# Binder variants against a RimI-like acetylase

The target is the ribosomal protein S18 acetylase RimI-like enzyme from Tepidiforma.

Target sequence: MPSGFVIRPAMPAEEADLYAIHRAAMEAYVTQTWGPWDDAWQQDRFAGSWPDLRLAIEVDGELAGFLDLDEQGPSVDIATLEIAPRWQRQGIGSAIIRAVQARAAELGRPVTLQVLKVNPARSLYERLGFLQVGETDTHYQMAWHARG

Starting binder sequence: MTREEIVAIFAREAKRAGRQHGIGLTDEDVPPFFEMFLHRRAGDEEGAQRVVEALDDDEKQAWNQFGESLLEMIDESFVAALEAELAR

Predicted structure:
Amino acid sequence: MPSGFVIRPAMPAEEADLYAIHRAAMEAYVTQTWGPWDDAWQQDRFAGSWPDLRLAIEVDGELAGFLDLDEQGPSVDIATLEIAPRWQRQGIGSAIIRAVQARAAELGRPVTLQVLKVNPARSLYERLGFLQVGETDTHYQMAWHARG
Amino acid sequence: MTREEIVAIFAREAKRAGRQHGIGLTDEDVPPFFEMFLHRRAGDEEGAQRVVEALDDDEKQAWNQFGESLLEMIDESFVAALEAELAR
Repeated sequence: MPSGFVIRPAMPAEEADLYAIHRAAMEAYVTQTWGPWDDAWQQDRFAGSWPDLRLAIEVDGELAGFLDLDEQGPSVDIATLEIAPRWQRQGIGSAIIRAVQARAAELGRPVTLQVLKVNPARSLYERLGFLQVGETDTHYQMAWHARG
Repeated sequence: MTREEIVAIFAREAKRAGRQHGIGLTDEDVPPFFEMFLHRRAGDEEGAQRVVEALDDDEKQAWNQFGESLLEMIDESFVAALEAELAR
């Protein structure tokens, strides 16, 4: 397990590297759910839709993933958390989620997320104390509340 | 609350839903997606279809592949966001 990682604002110059991580993390699940991944279309859309709060995750100086947070609503929402395959299953995702939980607790807000039903990450969120609070045809909707 | 404030909330929720679907929604997607959302809530399938037919190819790809799933998610989150804003 890497002993440390860095979370920092993602830089626009990193777009292509972050897109590669995005494709590697999501193509199979999106394809299973909605059909073929059109790479040129997806890449243009990724470039054209940079969110307000995108955080890069570095491990040993290498870009390992990214996290999109939305804090404007009533919860701290994890809109995206994607870890490059080479760095997966090493506890990085858990560490990031716990950090988001700690921040949300300081704000007095729950953490929310939605996970594709075909994505096995649901079990990780359950182990971290998230509960299913709803669903759509394609996603489970999950929330975590700090213990009062 | 002004129409502009309502559309801004919709835009935020739509872009978040796009990210949760693994796609990027852009500012240019927002007006037609909002119009389609309104038509569907009114039960006006013909009106929603006319908006779809007017989309360019890039927007049509977003709508045809993901649109129903996006609007399902947006419907729930947008109402919640409006209620939170009105309670302030």

Every structure and binding effect described here is computed, not measured.

## Round 1

Problem: The starting binder is the first parent sequence. What does F66M, in its helix 4, do?

Solution: It is predicted to diminish binding greatly and is dropped. Binder F66 rests against target V30, W34 and W41, whereas methionine reaches only W34. Binder D58 and Q65 also lose hydrogen bonds nearby. A flexible chain probably covers this hydrophobic patch less well than a broad ring.

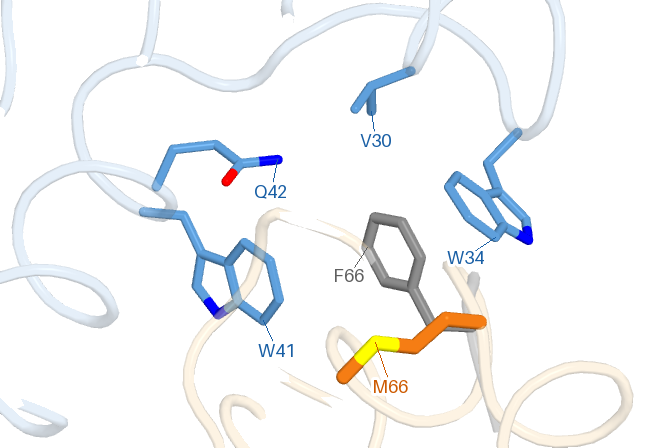
F66M, with the old side chain gray, the new one orange, and target V30, W34, W41 and Q42 blue. Only one of the repeated predictions is pictured each time, with dashes for its possible hydrogen bonds; the discussion ignores those that don't recur across predictions.

## Round 2

Problem: How does the binder fare with I23V in the loop after helix 1 and E76Q in helix 4?

Solution: The pair is predicted to boost binding, and both edits enter the parent sequence. The smaller valine still lies against target W41, and the neutral glutamine keeps the hydrogen bond to target Q141. These unchanged contacts do not explain the gain, and neither edit can be credited alone.

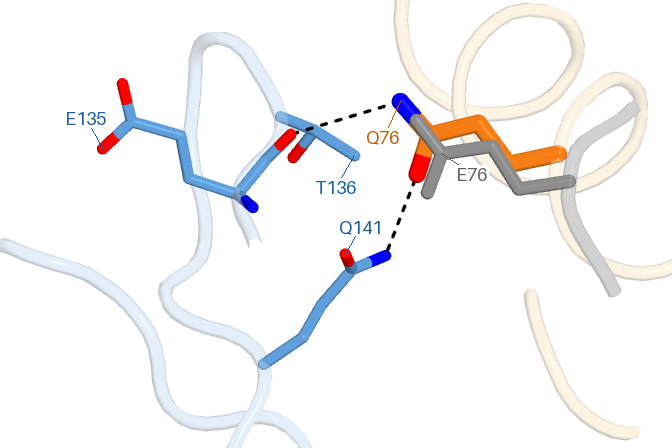
E76Q beside target E135, T136 and Q141.

## Round 3

Problem: What follows from combining L25M in the binder's loop with E72P in helix 4?

Solution: Together they are predicted to diminish binding sharply, so neither is kept. In the parent sequence, L25 only grazes target R45 and S49, while E72 lies against target T136 and D137 and hydrogen-bonds to the D137 backbone. The variant cannot be placed reliably on the target. Proline may disrupt the helix, though its effect is not isolated.

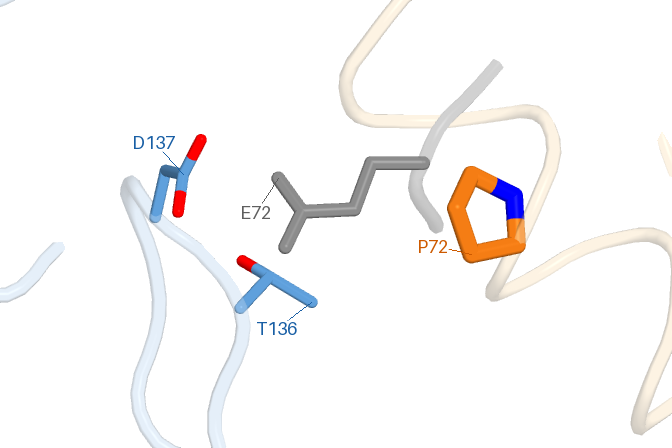
E72P with target T136 and D137.

## Round 4

Problem: E72L replaces an acid on binder helix 4 with a branched hydrocarbon. What is the effect?

Solution: Leucine is predicted to diminish binding greatly and is set aside. It removes a negative charge near target D137, but also gives up the backbone hydrogen bond there and the packing against target T136 and D137. The lost contact apparently outweighs any relief from repulsion.

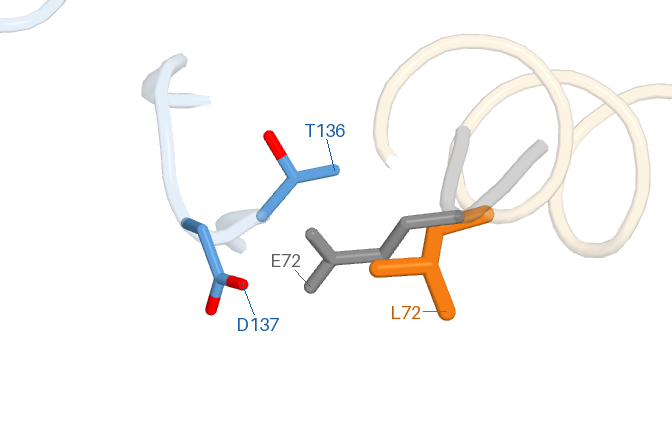
E72L next to target T136 and D137.

## Round 5

Problem: What happens when M73S puts a small polar residue on binder helix 4?

Solution: Predicted binding stays about level, and M73 is retained. Methionine sits against target Q114 and H139, while serine only skims Q114 and T136. Binder Q20 also loses its contacts with target D77 and A79. The contacts do not explain why these losses cost so little.

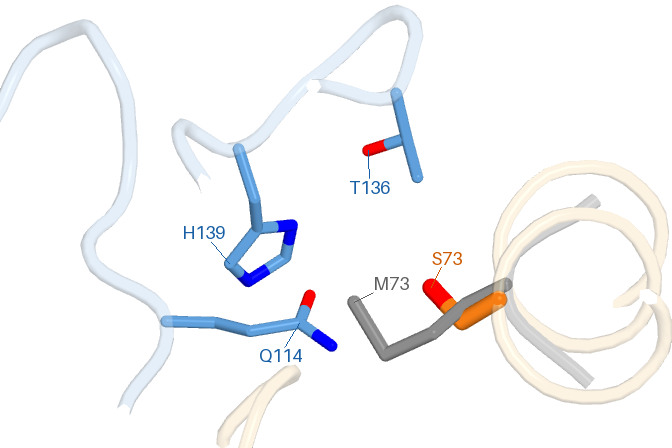
M73S near target Q114, T136 and H139.

## Round 6

Problem: F66D and E72K both alter charge on binder helix 4. How does the pair do?

Solution: It is predicted to diminish binding severely and is discarded. No dependable bound arrangement emerges. Aspartate would put a charge where the ring meets target V30, W34 and W41, which is plausibly costly, but lysine may also disturb the contacts with target T136 and D137.

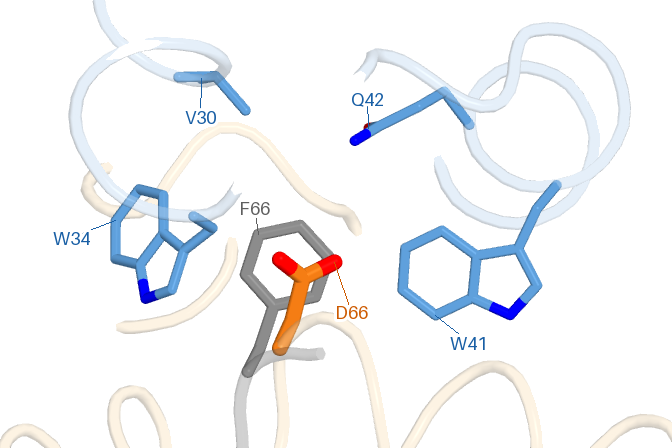
F66D with target V30, W34, W41 and Q42.

## Round 7

Problem: A62L enlarges a nonpolar side chain on binder helix 4. What results?

Solution: This edit is predicted to boost binding and joins V23 and Q76 in the parent sequence. Alanine touches only target W41, whereas leucine also reaches target R45. Covering more of the tryptophan and arginine side chains probably outweighs the loss of a backbone hydrogen bond between binder D58 and target R45.

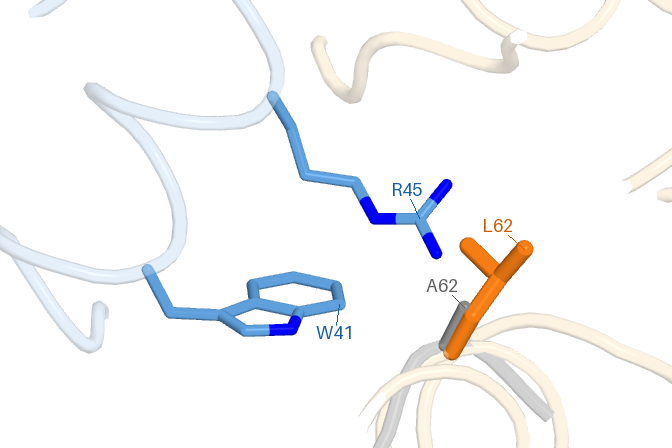
A62L beside target W41 and R45.

## Round 8

Problem: How does the binder respond to G24N in the loop together with L62F in helix 4?

Solution: The combination is predicted to diminish binding greatly, so G24 and L62 stay. Asparagine leans on target R45 and F46 but lacks glycine's backbone hydrogen bond to R45. Phenylalanine keeps target W41 and loses R45.

Binder L25 gains a backbone hydrogen bond to target S49, but binder D58 loses its polar links to target W41 and R45, as does binder Q61 to target D38. Added bulk at either position could be shifting this region.

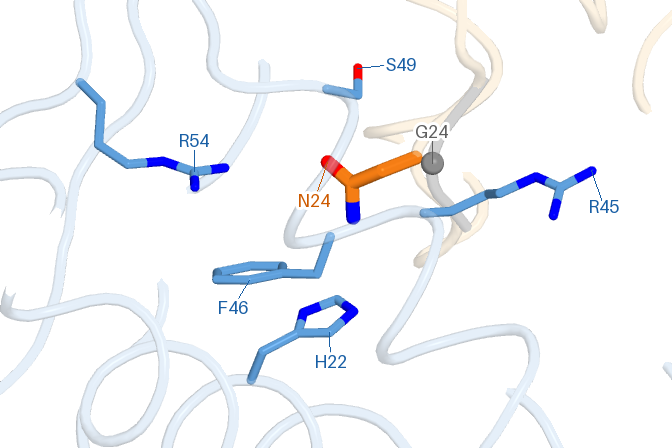
G24N among target H22, R45, F46, S49 and R54.

## Round 9

Problem: What does D29Q, an acid-to-amide edit in binder helix 2, do?

Solution: It is predicted to diminish binding steeply and is not kept. Binder D29 forms a salt bridge with target R45, which glutamine hardly contacts. Binder R16 also stops packing against target D77. The negative charge seems important here, since a neutral amide cannot form the ion pair.

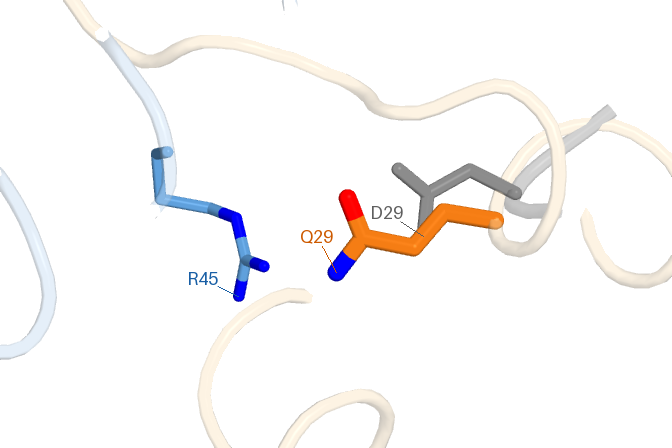
D29Q with target R45.

## Round 10

Problem: R12V shortens and neutralizes a side chain in binder helix 1. What is the outcome?

Solution: Binding is predicted to hold roughly steady, and the parent sequence keeps R12. Arginine lies along target D70 and Q72, while valine just brushes D70. Elsewhere, binder E72 gains packing against target D137 and binder R16 loses it against target D77. The R12 contacts appear to contribute little.

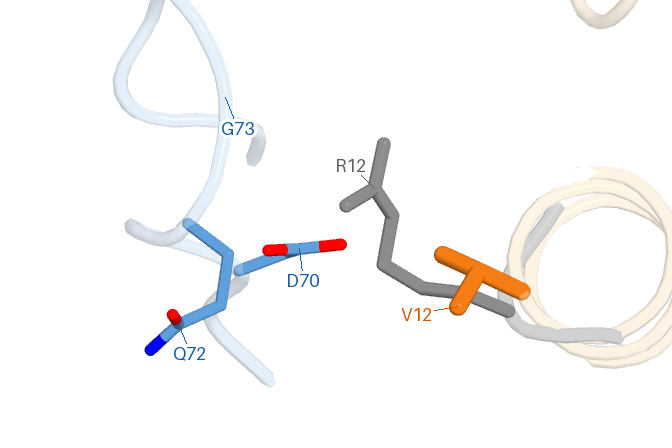
R12V near target D70, Q72 and G73.

## Round 11

Problem: What comes of R3E, a charge reversal near the start of binder helix 1?

Solution: The edit leaves predicted binding essentially unchanged and is not adopted. Neither arginine nor glutamate makes a lasting contact with the target, so the charge is probably too remote to matter.

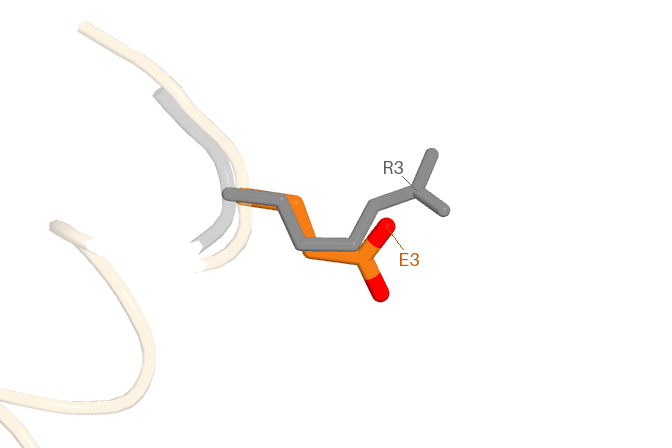
R3E, with no target residue near enough to be drawn.

## Round 12

Problem: How do G22S in the binder's loop and Q65W in helix 4 perform together?

Solution: They are predicted to diminish binding drastically, and both are dropped. In the parent sequence, G22 makes a backbone hydrogen bond to target H22, and Q65 hydrogen-bonds to the backbone of target W34, G35 and P36. The variant has no trustworthy bound model. Tryptophan cannot reproduce the amide's bonding pattern, and serine may crowd the loop, so either could be responsible.

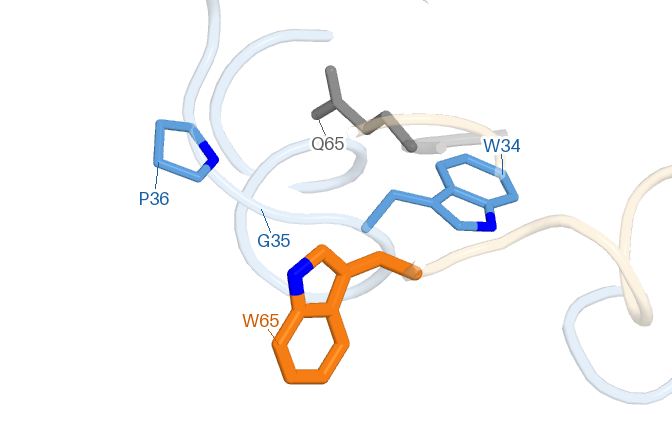
Q65W with target W34, G35 and P36, the variant overlaid on the parent sequence's pose.

## Round 13

Problem: What if the binder's loop edit G22S is paired with E72R in helix 4?

Solution: This pairing is also predicted to diminish binding greatly, leaving the parent sequence intact. Its placement is too uncertain to show what becomes of the contacts with target H22, T136 and D137. Suspicion falls on the recurring serine, but it is never tested alone, and round 4 shows that position 72 can be sensitive too.

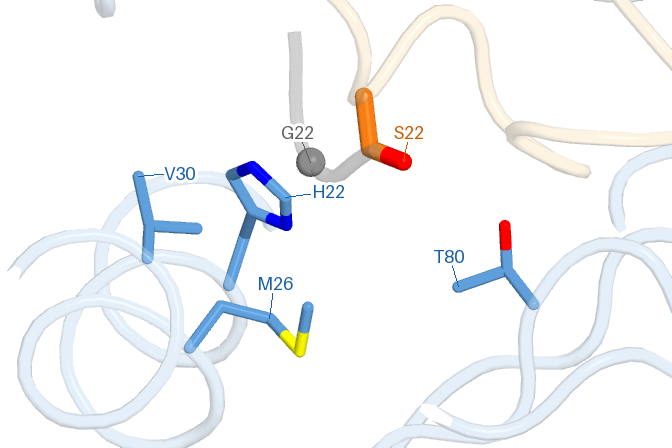
G22S with target H22, M26, V30 and T80, the variant superimposed on the parent sequence's pose.

## Round 14

Problem: T26K adds a positive charge to the binder's loop. How does it fare?

Solution: Little change in binding is predicted, so T26 remains. Threonine sits against target G48. Lysine instead forms a salt bridge with target D44 and lies along the like-charged target R45, while binder D58 ends up near the acidic D44. Attraction and repulsion may roughly cancel.

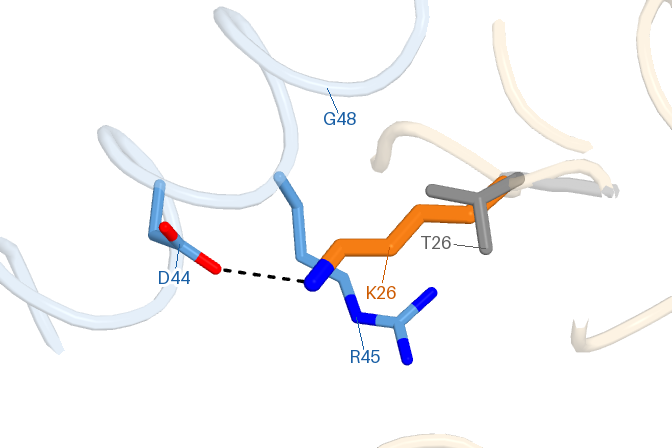
T26K beside target D44, R45 and G48.

## Round 15

Problem: What is the effect of R12Q and H21F, both in binder helix 1?

Solution: The two are predicted to diminish binding and are not carried forward. Glutamine loses target D70 and scarcely reaches target Q72, while phenylalanine keeps histidine's packing against target W34 and H139. Binder Q20 loses its hydrogen bond to target Q114, and binder R16 and R19 lose some packing, though E72 gains some. Since R12V is tolerated, H21F is the likelier cause, but this remains an inference.

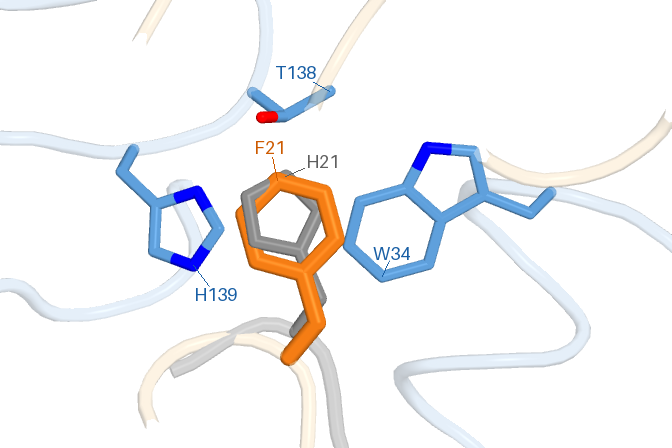
H21F among target W34, T138 and H139.

## Round 16

Problem: F66Y adds a hydroxyl to a ring on binder helix 4. What happens?

Solution: Predicted binding is about the same, and F66 stays. Tyrosine preserves the packing against target V30, W34 and W41 and adds a hydrogen bond to target Q42. Alongside the methionine and aspartate variants, this suggests that the ring matters most. The new bond may only repay the cost of stripping water from the hydroxyl.

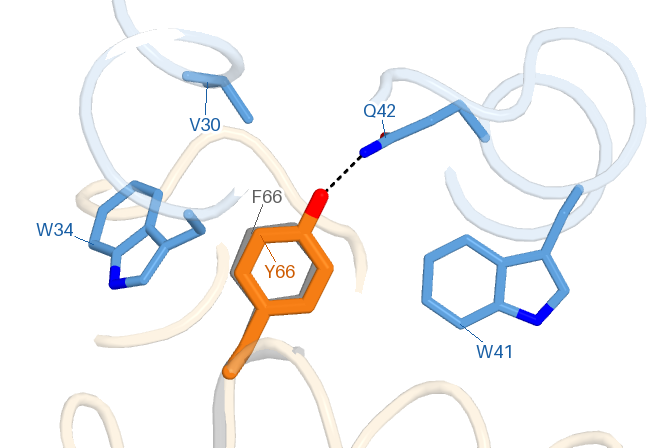
F66Y with target V30, W34, W41 and Q42.

## Round 17

Problem: How does R16Y, which trades a charge for a ring in binder helix 1, turn out?

Solution: It is predicted to leave binding much as it is, and R16 is retained. Arginine forms salt bridges with target D70 and D77. Tyrosine instead hydrogen-bonds to target D77 and Q114 and rests against both, as well as A79. Binder Q20 rearranges its contacts, and binder R19 loses target P51. The new interactions seem to compensate for the old.

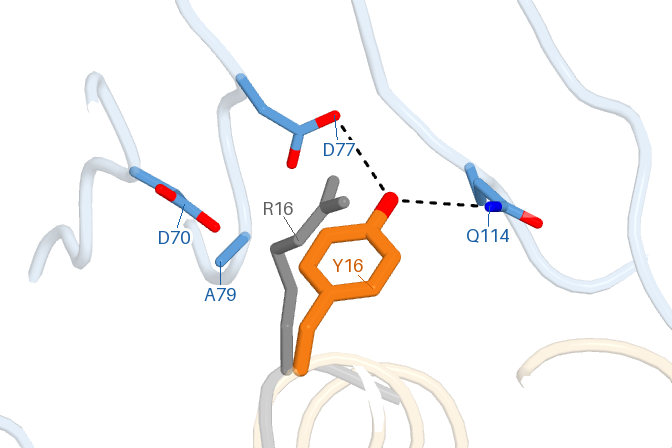
R16Y near target D70, D77, A79 and Q114.

## Round 18

Problem: What do E72Y and Q76Y, a turn apart on binder helix 4, do together?

Solution: No clear shift in binding is predicted, and neither is adopted. Binder Y72 keeps the packing against target T136 without bonding to the D137 backbone. Binder Y76 only grazes target Q141, and binder Q20 loses its hydrogen bond to target Q114. Comparison with E72L suggests that reaching T136 matters more than the D137 bond, although the second edit clouds that reading.

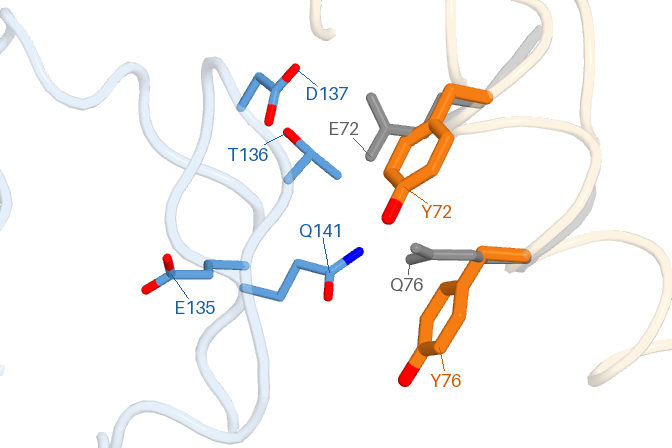
E72Y and Q76Y with target E135, T136, D137 and Q141.

## The best design

The best design is the parent sequence from round 7. Its edits, I23V, A62L and E76Q, are together predicted to boost binding greatly over the start, and its interface is modelled with confidence.

Final binder sequence: MTREEIVAIFAREAKRAGRQHGVGLTDEDVPPFFEMFLHRRAGDEEGAQRVVEALDDDEKQLWNQFGESLLEMIDQSFVAALEAELAR

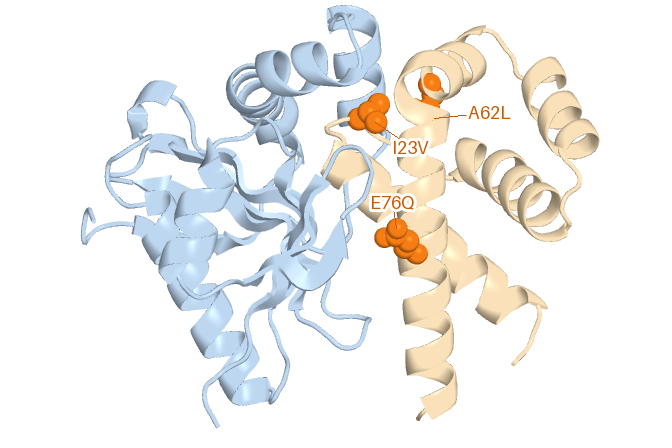
The final complex, with the target pale blue, the binder pale orange, and the side chains changed by I23V, A62L and E76Q as orange spheres.

## What this target wants from a binder

The predictions favor nonpolar cover for target V30, W34 and W41: phenylalanine or tyrosine at binder position 66, and leucine at 62, which also reaches target R45. They favor an acid at binder position 29 to pair with that arginine. Binder V23 and Q76 are favored as a pair, and position 72 seems to need a side chain that reaches target T136.

In the modelled complex, binder G22 and G24 supply backbone hydrogen bonds, and Q20, D58, Q61 and Q65 add polar links, though none is tested alone. Binder positions 3, 12, 16, 26 and 73 tolerate the single edits tried without clear gain.

The predictions disfavor removing the binder's ring at 66, neutralizing 29 or placing leucine at 72. With less certainty, because they occur only in pairs, they also argue against replacing the loop glycines, putting proline or a positive charge at 72, and introducing phenylalanine at 21 or 62 or tryptophan at 65.